Replacements in a nanobody designed against ribonuclease HII

The target was ribonuclease HII from Alphaproteobacteria, an enzyme that cleaves RNA in RNA–DNA hybrids. The site spanned several helices, a strand and neighbouring loops, and mixed hydrophobic side chains with charged ones. All structures and binding effects described here were computed, and none was measured.

Target sequence: MVRAVPDFSLETEAARAGFSPVCGIDEAGRGPWAGPVVAAAVILDPDTIPAGIDDSKALTAERREALFEHINANADVGIGIAPAERIDRDNILAATLWAMAEAVTRLKGNPILALVDGNRPPRLAIETRTIIGGDARSLSIAAASIIAKVTRDRLMAEFDQHYPGYGFARHKGYGTAAHAEVLDRLGPCPLHRRSFAPIASRLAR

Starting nanobody, 113 residues: QVQLQESGGGLVQPGGSLRLSCAASGTSSIIYYAGWYRQAPGKERELVASIFSDDLVYYAESVEGRFTISRDNVKNTLYLQMNSLKPEDTAMYYCRDMVFGSWGQGTQVTVSS

Co-folded model of the target and the binder:
């Protein structure tokens, strides 16, 4: 059975209705116990769309890295990053929506419409549409998913060098058995989301 | 896309001070994660200091207590205040946008009597 791949039809139909430019928005890193949530906004140029853009989860790490470079070279990209401190202060949903809005403000262009993966839209000054499974339907959302995922993975690799022994380069802050074992041995570090149950329970001990 | 321009390098005597600046233009992400690296002749480029978010700062052990990283998010500019400079601090200093991985062209710091 062949899995559906994203295309540019949502963006094309929006442009025909007078909504142009269109950006796609997605995030990475809602679930991890450590590190930021990263959101990306991408405006694709229909004349220079890199080949092979797909849902970031459907791509190999090597392919994601190559596409990251091509998208940055050929598209308008904005990024928003909510660190663990913001996640703890607000909550993961609010921090994610904030990061999405920040990503839009970082675009060079001024989109008229935002296509957002999922079912919870950020508050934007422009028309905003949530697209369930959007990273499998919209090339703009899929490109944003790649930018967000690669950006977050690179951040976690850098953080691993500053906080050695936690395994951040490998598990990217997700709640693996290895991550839990290290937390029991070393305790949380400043990158840990203190409001998340696995971290909060260890701090309450 | 993003351009990073370092300034503030120069020749200084041991014990002196310099302040490096890195101005970013374009869609830079230095407001999220940025750092200063240095490369002495014949050595690999090494991280000197980085700043993530509003207040998570990292310093290499060799510069801790002497160097201070900061940034001005309004001016989109990263700074490195270098005090109590030593001959061992002589290097080409680079700023880096650590989100996109972009590098500046570098500014030379030379510490000699």
């Amino acid at each position: 059975m062949v899995r559906a791949v994203p295309d540019f039809s949502l963006e094309t139909e929006a442009a025909r209705a007078g909504f142009s430019p269109v950006c796609g928005i997605d995030e990475a890193g809602r679930g991890p116990w450590a590190g930021p949530v990263v959101a990306a906004a991408v405006i694709l140029d229909p004349d220079t769309i890199p080949a092979g853009i797909d849902d970031s989860k459907a791509l190999t790490a090597e392919r994601r890295e190559a596409l990251f470079e091509h998208i940055n070279a050929n598209a308008d990209v904005g990024i928003g990053i909510a660190p663990a401190e913001r996640i703890d202060r607000d909550n993961i949903l609010a921090a994610t929506l904030w990061a999405m809005a920040e990503a839009v403000t970082r675009l060079k262009g001024n989109p008229i419409l935002a296509l957002v993966d999922g079912n919870r839209p950020p508050r934007l000054a422009i028309e905003t549409r949530t697209i369930i499974g959007g990273d499998a339907r919209s090339l703009s959302i899929a490109a944003a998913s790649i930018i967000a995922k690669v950006t977050r993975d690179r951040l976690m690799a850098e953080f691993d060098q500053h906080y050695p022994g936690y395994g951040f380069a490998r598990h990217k802050g997700y709640g693996t058995a290895a991550h839990a074992e290290v937390l029991d041995r070393l305790g949380p570090c400043p990158l840990h989301r203190r409001s998340f149950a696995p971290i909060a329970s260890r701090l309450a001990r | 896309q993003v351009q990073l321009q370092e300034s503030g390098g120069g020749l200084v005597q041991p014990g002196g001070s310099l302040r490096l600046s890195c101005a970013a233009s374009g869609t830079s992400s230095i407001i999220y994660y940025a750092g200063w690296y240095r490369q002495a002749p014949g050595k690999e480029r090494e991280l000197v200091a980085s700043i993530f978010s509003d207040d998570l700062v990292y310093y290499a052990e060799s510069v801790e207590g002497r160097f201070t990283i900061s940034r001005d998010n309004v001016k989109n500019t990263l700074y490195l205040q270098m005090n109590s400079l030593k001959p061992e601090d002589t290097a080409m200093y680079y700023c880096r946008d650590m989100v996109f991985g972009s590098w500046g062209q570098g500014t030379q710091v030379t510490v000699s009597s």

Numbering runs sequentially along each chain, without an antibody scheme. Replaced residues are always the nanobody's, and the residues they contact are the target's. Each candidate was built on and compared with the best design so far, called the template.

The first candidate had phenylalanine in place of Tyr58 in CDR2, and the replacement was predicted to be harmless. The ring stayed against the target's His162 and also reached Tyr163, so the hydroxyl appeared dispensable. With no clear gain, the starting design remained the template.

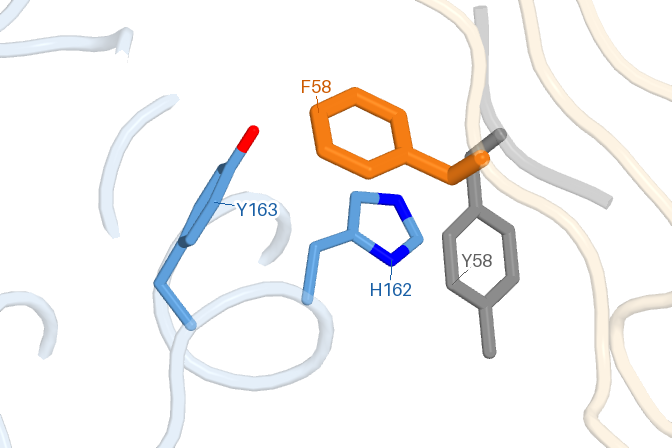
Phenylalanine in place of Tyr58 beside His162 and Tyr163, with the old side chain gray, the new one orange and target residues blue. In every panel, a dashed line is a polar contact in that particular model; the text counts only contacts that most of the models share.

With serine in place of Asp55 in CDR2, predicted affinity rose. The aspartate had held a negative charge close to the target's Glu85, whereas serine formed a hydrogen bond with it. Trading repulsion for a neutral donor probably explained the gain, although contacts also shifted elsewhere. This candidate became the template.

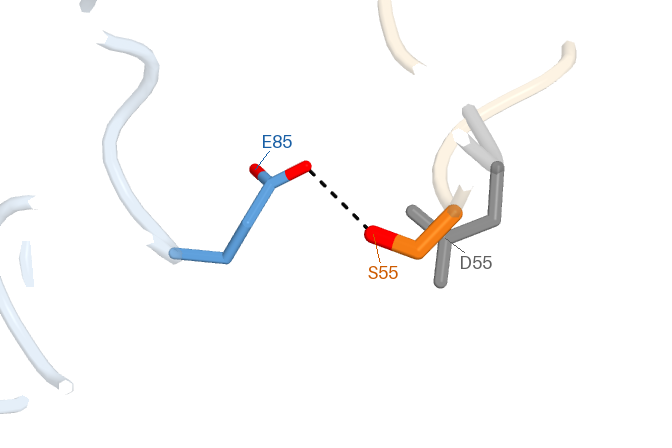
Serine in place of Asp55, shown with the target's Glu85.

Tyrosine in place of Leu56, together with lysine in place of Arg96 in CDR3, ranked worse. The tyrosine lay against Leu191, where leucine had met Pro190. Arginine had formed a salt bridge with the target's Glu158, which lysine hardly reached. The shorter side chain may have cost more than the tyrosine, but their effects were not separated.

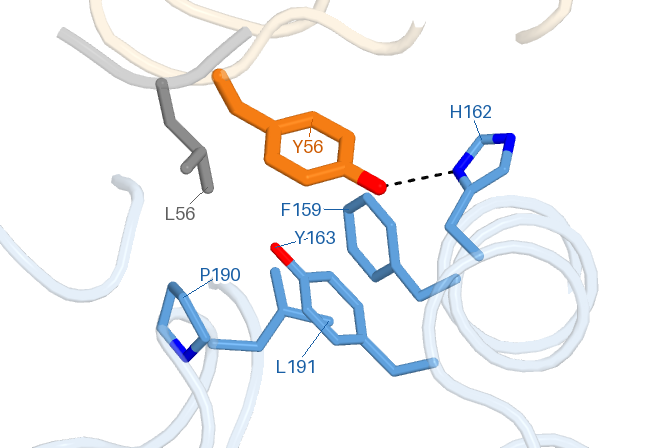
Tyrosine in place of Leu56, near the target's Phe159, His162, Tyr163, Pro190 and Leu191.

The next candidate had leucine in place of both Phe52 and Tyr58, and phenylalanine in place of Gly101 in CDR3. The modelled interface deteriorated. Leu52 still touched Phe159 and His162, Leu58 met His162 and Tyr163, and Phe101 gained packing against Arg154. These contacts did not explain the decline, though the leucines may have fitted less closely than flat rings.

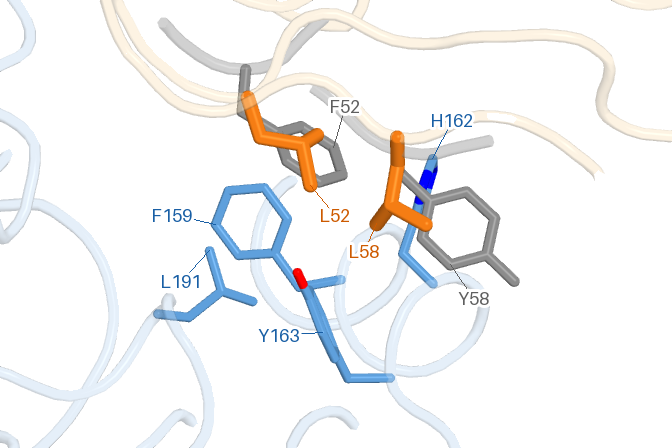
Leucines in place of Phe52 and Tyr58, with the target's Phe159, His162, Tyr163 and Leu191.

Asparagine in place of Ser28 in CDR1, phenylalanine in place of Tyr58 and glutamate in place of Gly101 together ranked better. Position 28 only grazed the target before and after, and Phe58 again added Tyr163. Where glycine had scarcely touched Arg154, glutamate lay along it and formed a salt bridge, despite the like charge of the target's Glu65 nearby. That bridge was the likeliest source of the gain, since Phe58 had earlier been neutral, but it was not tested alone. All three replacements entered the template.

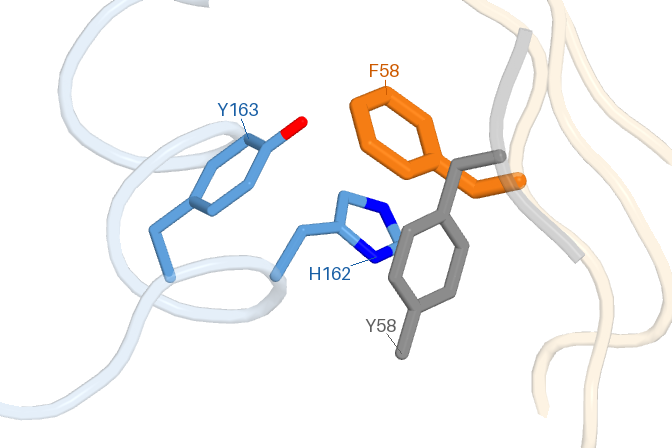
Phenylalanine in place of Tyr58, alongside the target's His162 and Tyr163.

Predicted affinity fell with leucine in place of Phe58 and aspartate in place of Glu101. Leucine kept both of the ring's partners, His162 and Tyr163. Aspartate, one methylene shorter than glutamate, lost the salt bridge and barely reached Arg154, suggesting that length mattered as well as charge.

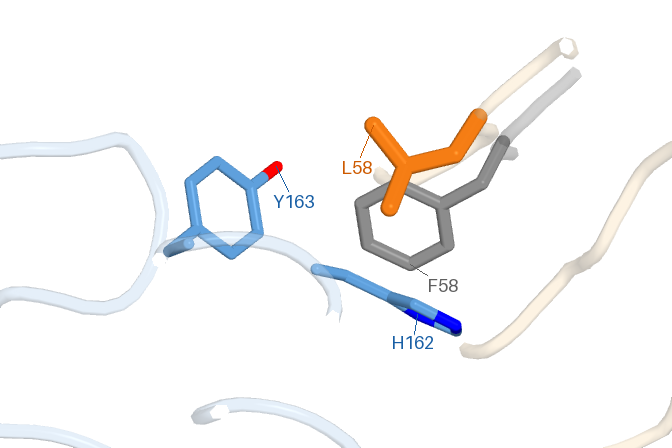
Leucine in place of Phe58, next to the target's His162 and Tyr163.

A candidate with tyrosine in place of both Ser53 and Val99, and aspartate in place of Phe100, ranked far worse. Position 53 stayed at the fringe of the interface. Tyr99 kept the valine's contact with Thr151 and added Phe68 and Ile79, but lost its backbone hydrogen bond to Arg154. Phe100 had covered Phe68, Asn72 and Ile79, while aspartate found no lasting partner. A small charged group was probably a poor match for that largely hydrophobic patch.

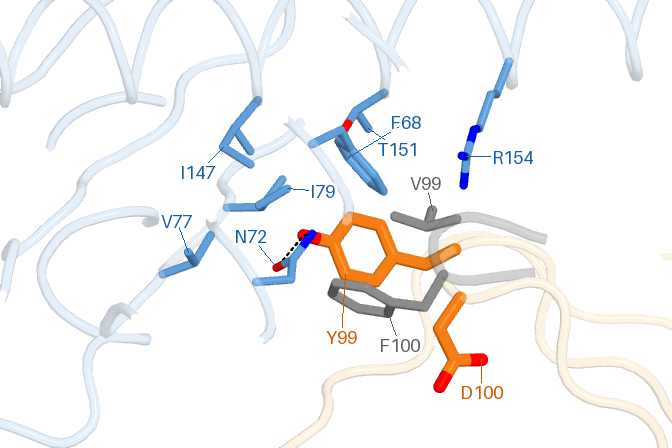
Tyrosine in place of Val99 and aspartate in place of Phe100, among target residues including Phe68, Asn72, Ile79, Thr151 and Arg154.

Aspartate in place of Asn28, asparagine in place of Tyr33 and alanine in place of Ser55 were together predicted to be very harmful. Position 28 remained marginal. Tyr33 in CDR1 had rested on Leu155, Glu158 and Phe159, of which asparagine kept only Leu155, and alanine had no hydroxyl to offer Glu85. The nanobody's Tyr32 also lost its hold on Ile79 and Ile81, so the damage apparently spread beyond the replaced positions.

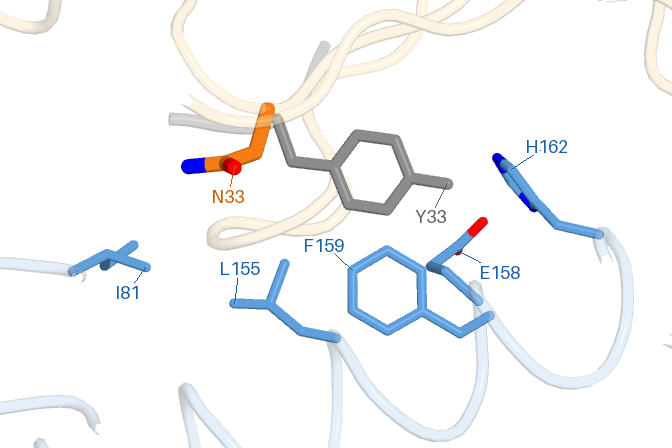
Asparagine in place of Tyr33, with the target's Ile81, Leu155, Glu158, Phe159 and His162.

With lysine in place of both Tyr33 and Glu101, the modelled interface deteriorated sharply. Lys33 retained Leu155 and Phe159 but lost Glu158, despite their opposite charges. Lys101 still lay against Arg154, but a like-charge pair had replaced the salt bridge. Both the missing ring and the repulsion plausibly contributed.

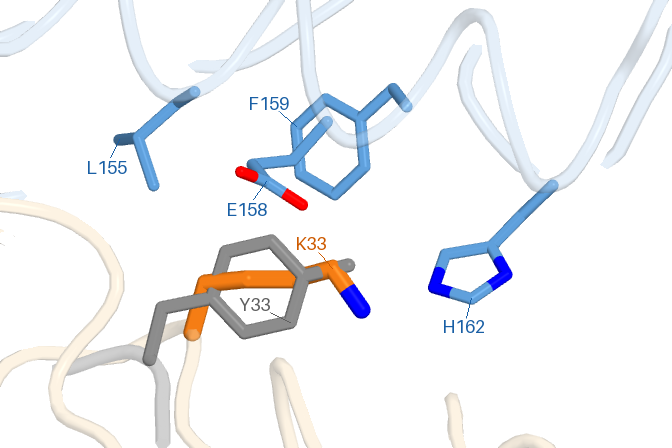
Lysine in place of Tyr33, near the target's Leu155, Glu158, Phe159 and His162.

Another candidate carried isoleucine in place of Tyr33 and tyrosine in place of Leu56, and predicted affinity fell steeply. Isoleucine touched Ile81 and Leu155 but gave up Glu158 and Phe159. Tyr56 packed against Tyr163 and Leu191 and formed a hydrogen bond with Tyr163, where leucine had made only light contact. Meanwhile the nanobody's Phe52 came away from Pro36, Ile81 and Pro83. The gains at the edge seemingly could not offset the losses at the centre.

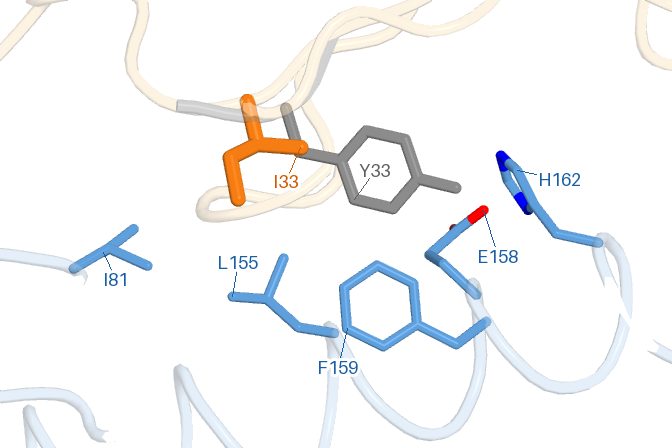
Isoleucine in place of Tyr33, with the target's Ile81, Leu155, Glu158, Phe159 and His162.

Methionine in place of Ile31, valine in place of Phe52 and arginine in place of Ser55 ranked much worse. Neither side chain at 31 made a persistent contact. Phe52 had spanned Pro36, Ile81, Pro83, Leu155 and Phe159, while valine reached only Phe159, probably leaving this hydrophobic surface underfilled. Arginine lay against Glu85 with neither a salt bridge nor the serine's hydrogen bond. The nanobody's Tyr32 also lost Ile79.

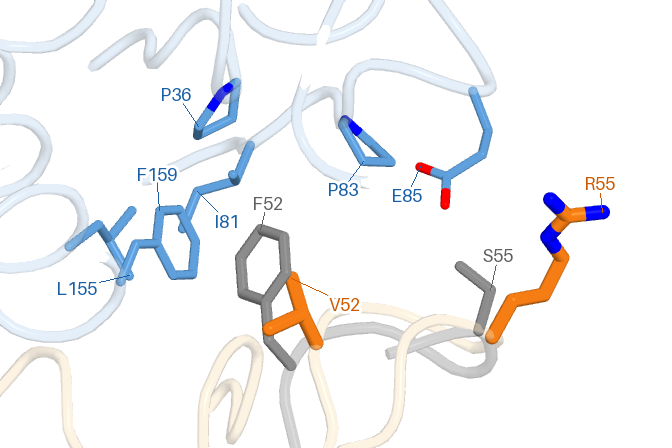
Valine in place of Phe52 and arginine in place of Ser55, with the target's Pro36, Ile81, Pro83, Glu85, Leu155 and Phe159.

Glutamine in place of Leu56, on its own, was predicted to be harmful. Both side chains merely brushed Tyr163, Pro190 and Leu191, so the contacts offered no clear reason. A polar amide may simply have suited those mostly nonpolar surroundings less well.

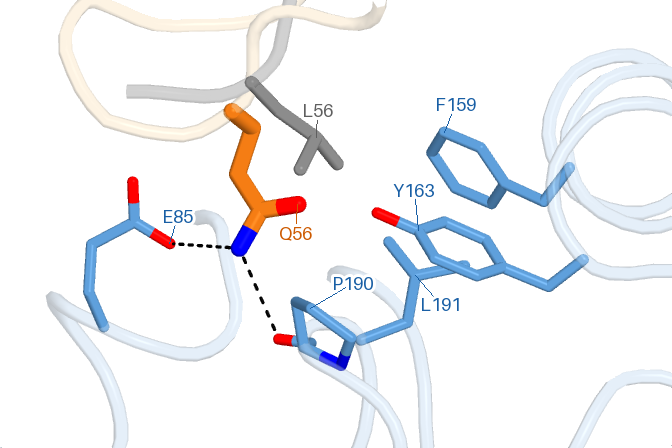
Glutamine in place of Leu56, shown with the target's Glu85, Phe159, Tyr163, Pro190 and Leu191.

The modelled interface deteriorated with aspartate in place of Ser55 and methionine in place of Phe58. Aspartate gave up the hydrogen bond and restored the like charge beside Glu85, consistent with the earlier gain from the opposite replacement. Methionine kept His162 but lost Tyr163.

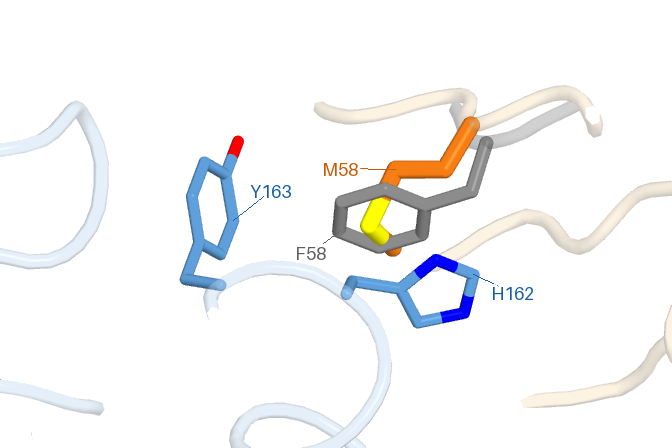
Methionine in place of Phe58, beside the target's His162 and Tyr163.

Phenylalanine in place of both Tyr32 and Leu56, with aspartate in place of Glu101, ranked far worse. Phe32 still lay on Ile79 and Ile81 but lacked the hydroxyl that had bonded to the Ile79 backbone. Phe56 packed more firmly than leucine on Tyr163 and Leu191, while Asp101 lost steady contact with the target. The two missing polar links probably outweighed the added packing.

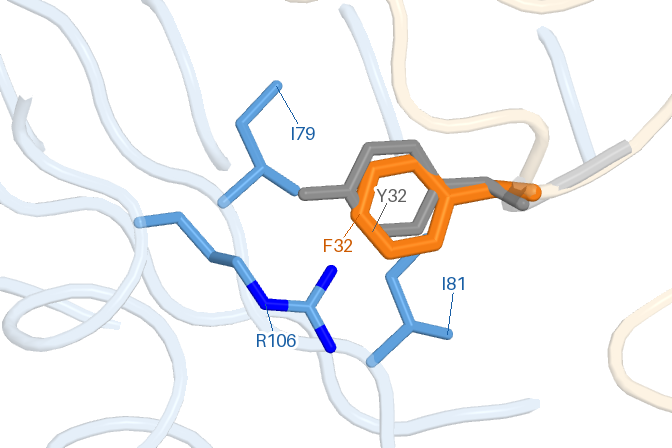
Phenylalanine in place of Tyr32, with the target's Ile79, Ile81 and Arg106.

Predicted affinity fell for a candidate with tyrosine in place of Phe58, isoleucine in place of Val99 and leucine in place of Phe100. Tyr58 lost Tyr163, though that exchange had earlier mattered little. Ile99 preserved the valine's contacts and added Leu155. Leu100 kept Phe68 but lost Asn72 and Ile79, which made it the likeliest cause. New hydrogen bonds from the nanobody's Asn28 to the target backbone evidently did not compensate.

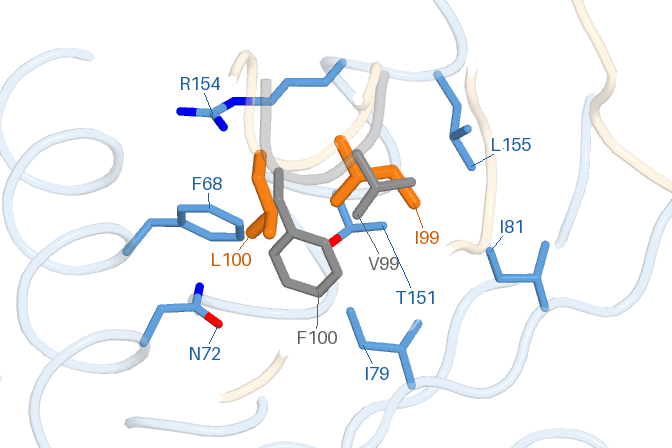
Isoleucine in place of Val99 and leucine in place of Phe100, among target residues including Phe68, Asn72, Ile79, Thr151 and Leu155.

With leucine in place of Ser53 and glycine in place of Met98 in CDR3, the modelled interface improved. Serine had only grazed Glu85, whereas leucine settled against the hydrophobic Ile81 and Pro83. Glycine gave up the methionine's packing on Glu158, and the nanobody's Tyr33 gained a hydrogen bond to His162. The leucine's packing was a plausible cause, although glycine might also have let the loop adjust. Both replacements were kept.

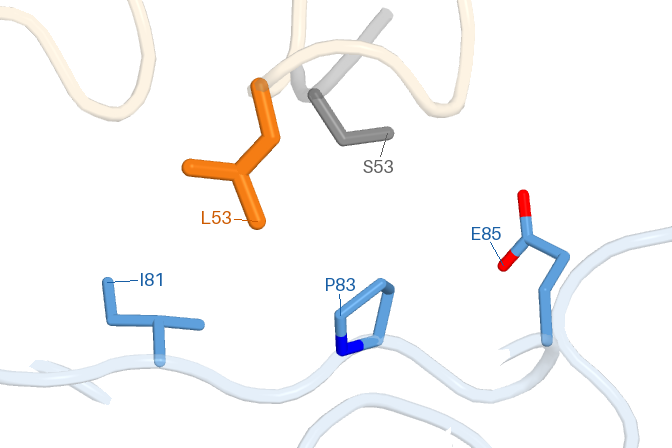
Leucine in place of Ser53, with the target's Ile81, Pro83 and Glu85.

That candidate was the best overall. It ranked far better than the start and had a confidently predicted interface, carrying Asn28, Leu53, Ser55, Phe58, Gly98 and Glu101 as its replacements.

Final sequence: QVQLQESGGGLVQPGGSLRLSCAASGTNSIIYYAGWYRQAPGKERELVASIFLDSLVFYAESVEGRFTISRDNVKNTLYLQMNSLKPEDTAMYYCRDGVFESWGQGTQVTVSS

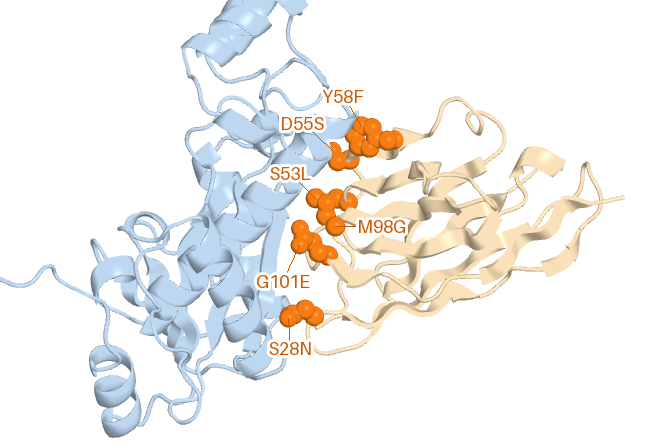
The whole final complex, with the target pale blue, the nanobody pale orange and side chains that differ from the start as orange spheres.

The predictions favored a binder with an aromatic centre: Tyr32 on the target's Ile79 and Ile81 with its hydroxyl bonded to the backbone, Tyr33 across Leu155, Glu158 and Phe159, Phe52 between Pro83 and Phe159, and Phe100 on Phe68 and Ile79. Around these they favored a ring at 58 against His162, and leucine at 53 and 56. The preferred polar partners were Ser55 for the target's Glu85, Arg96 for Glu158 and Glu101 for Arg154.

They disfavored a negative charge at 55 and glutamine at 56. Candidates that gave up the central rings, put a ring at 56, or shortened the charged side chains at 96 and 101 or reversed the charge at 101 also ranked worse, although that evidence came from combined replacements.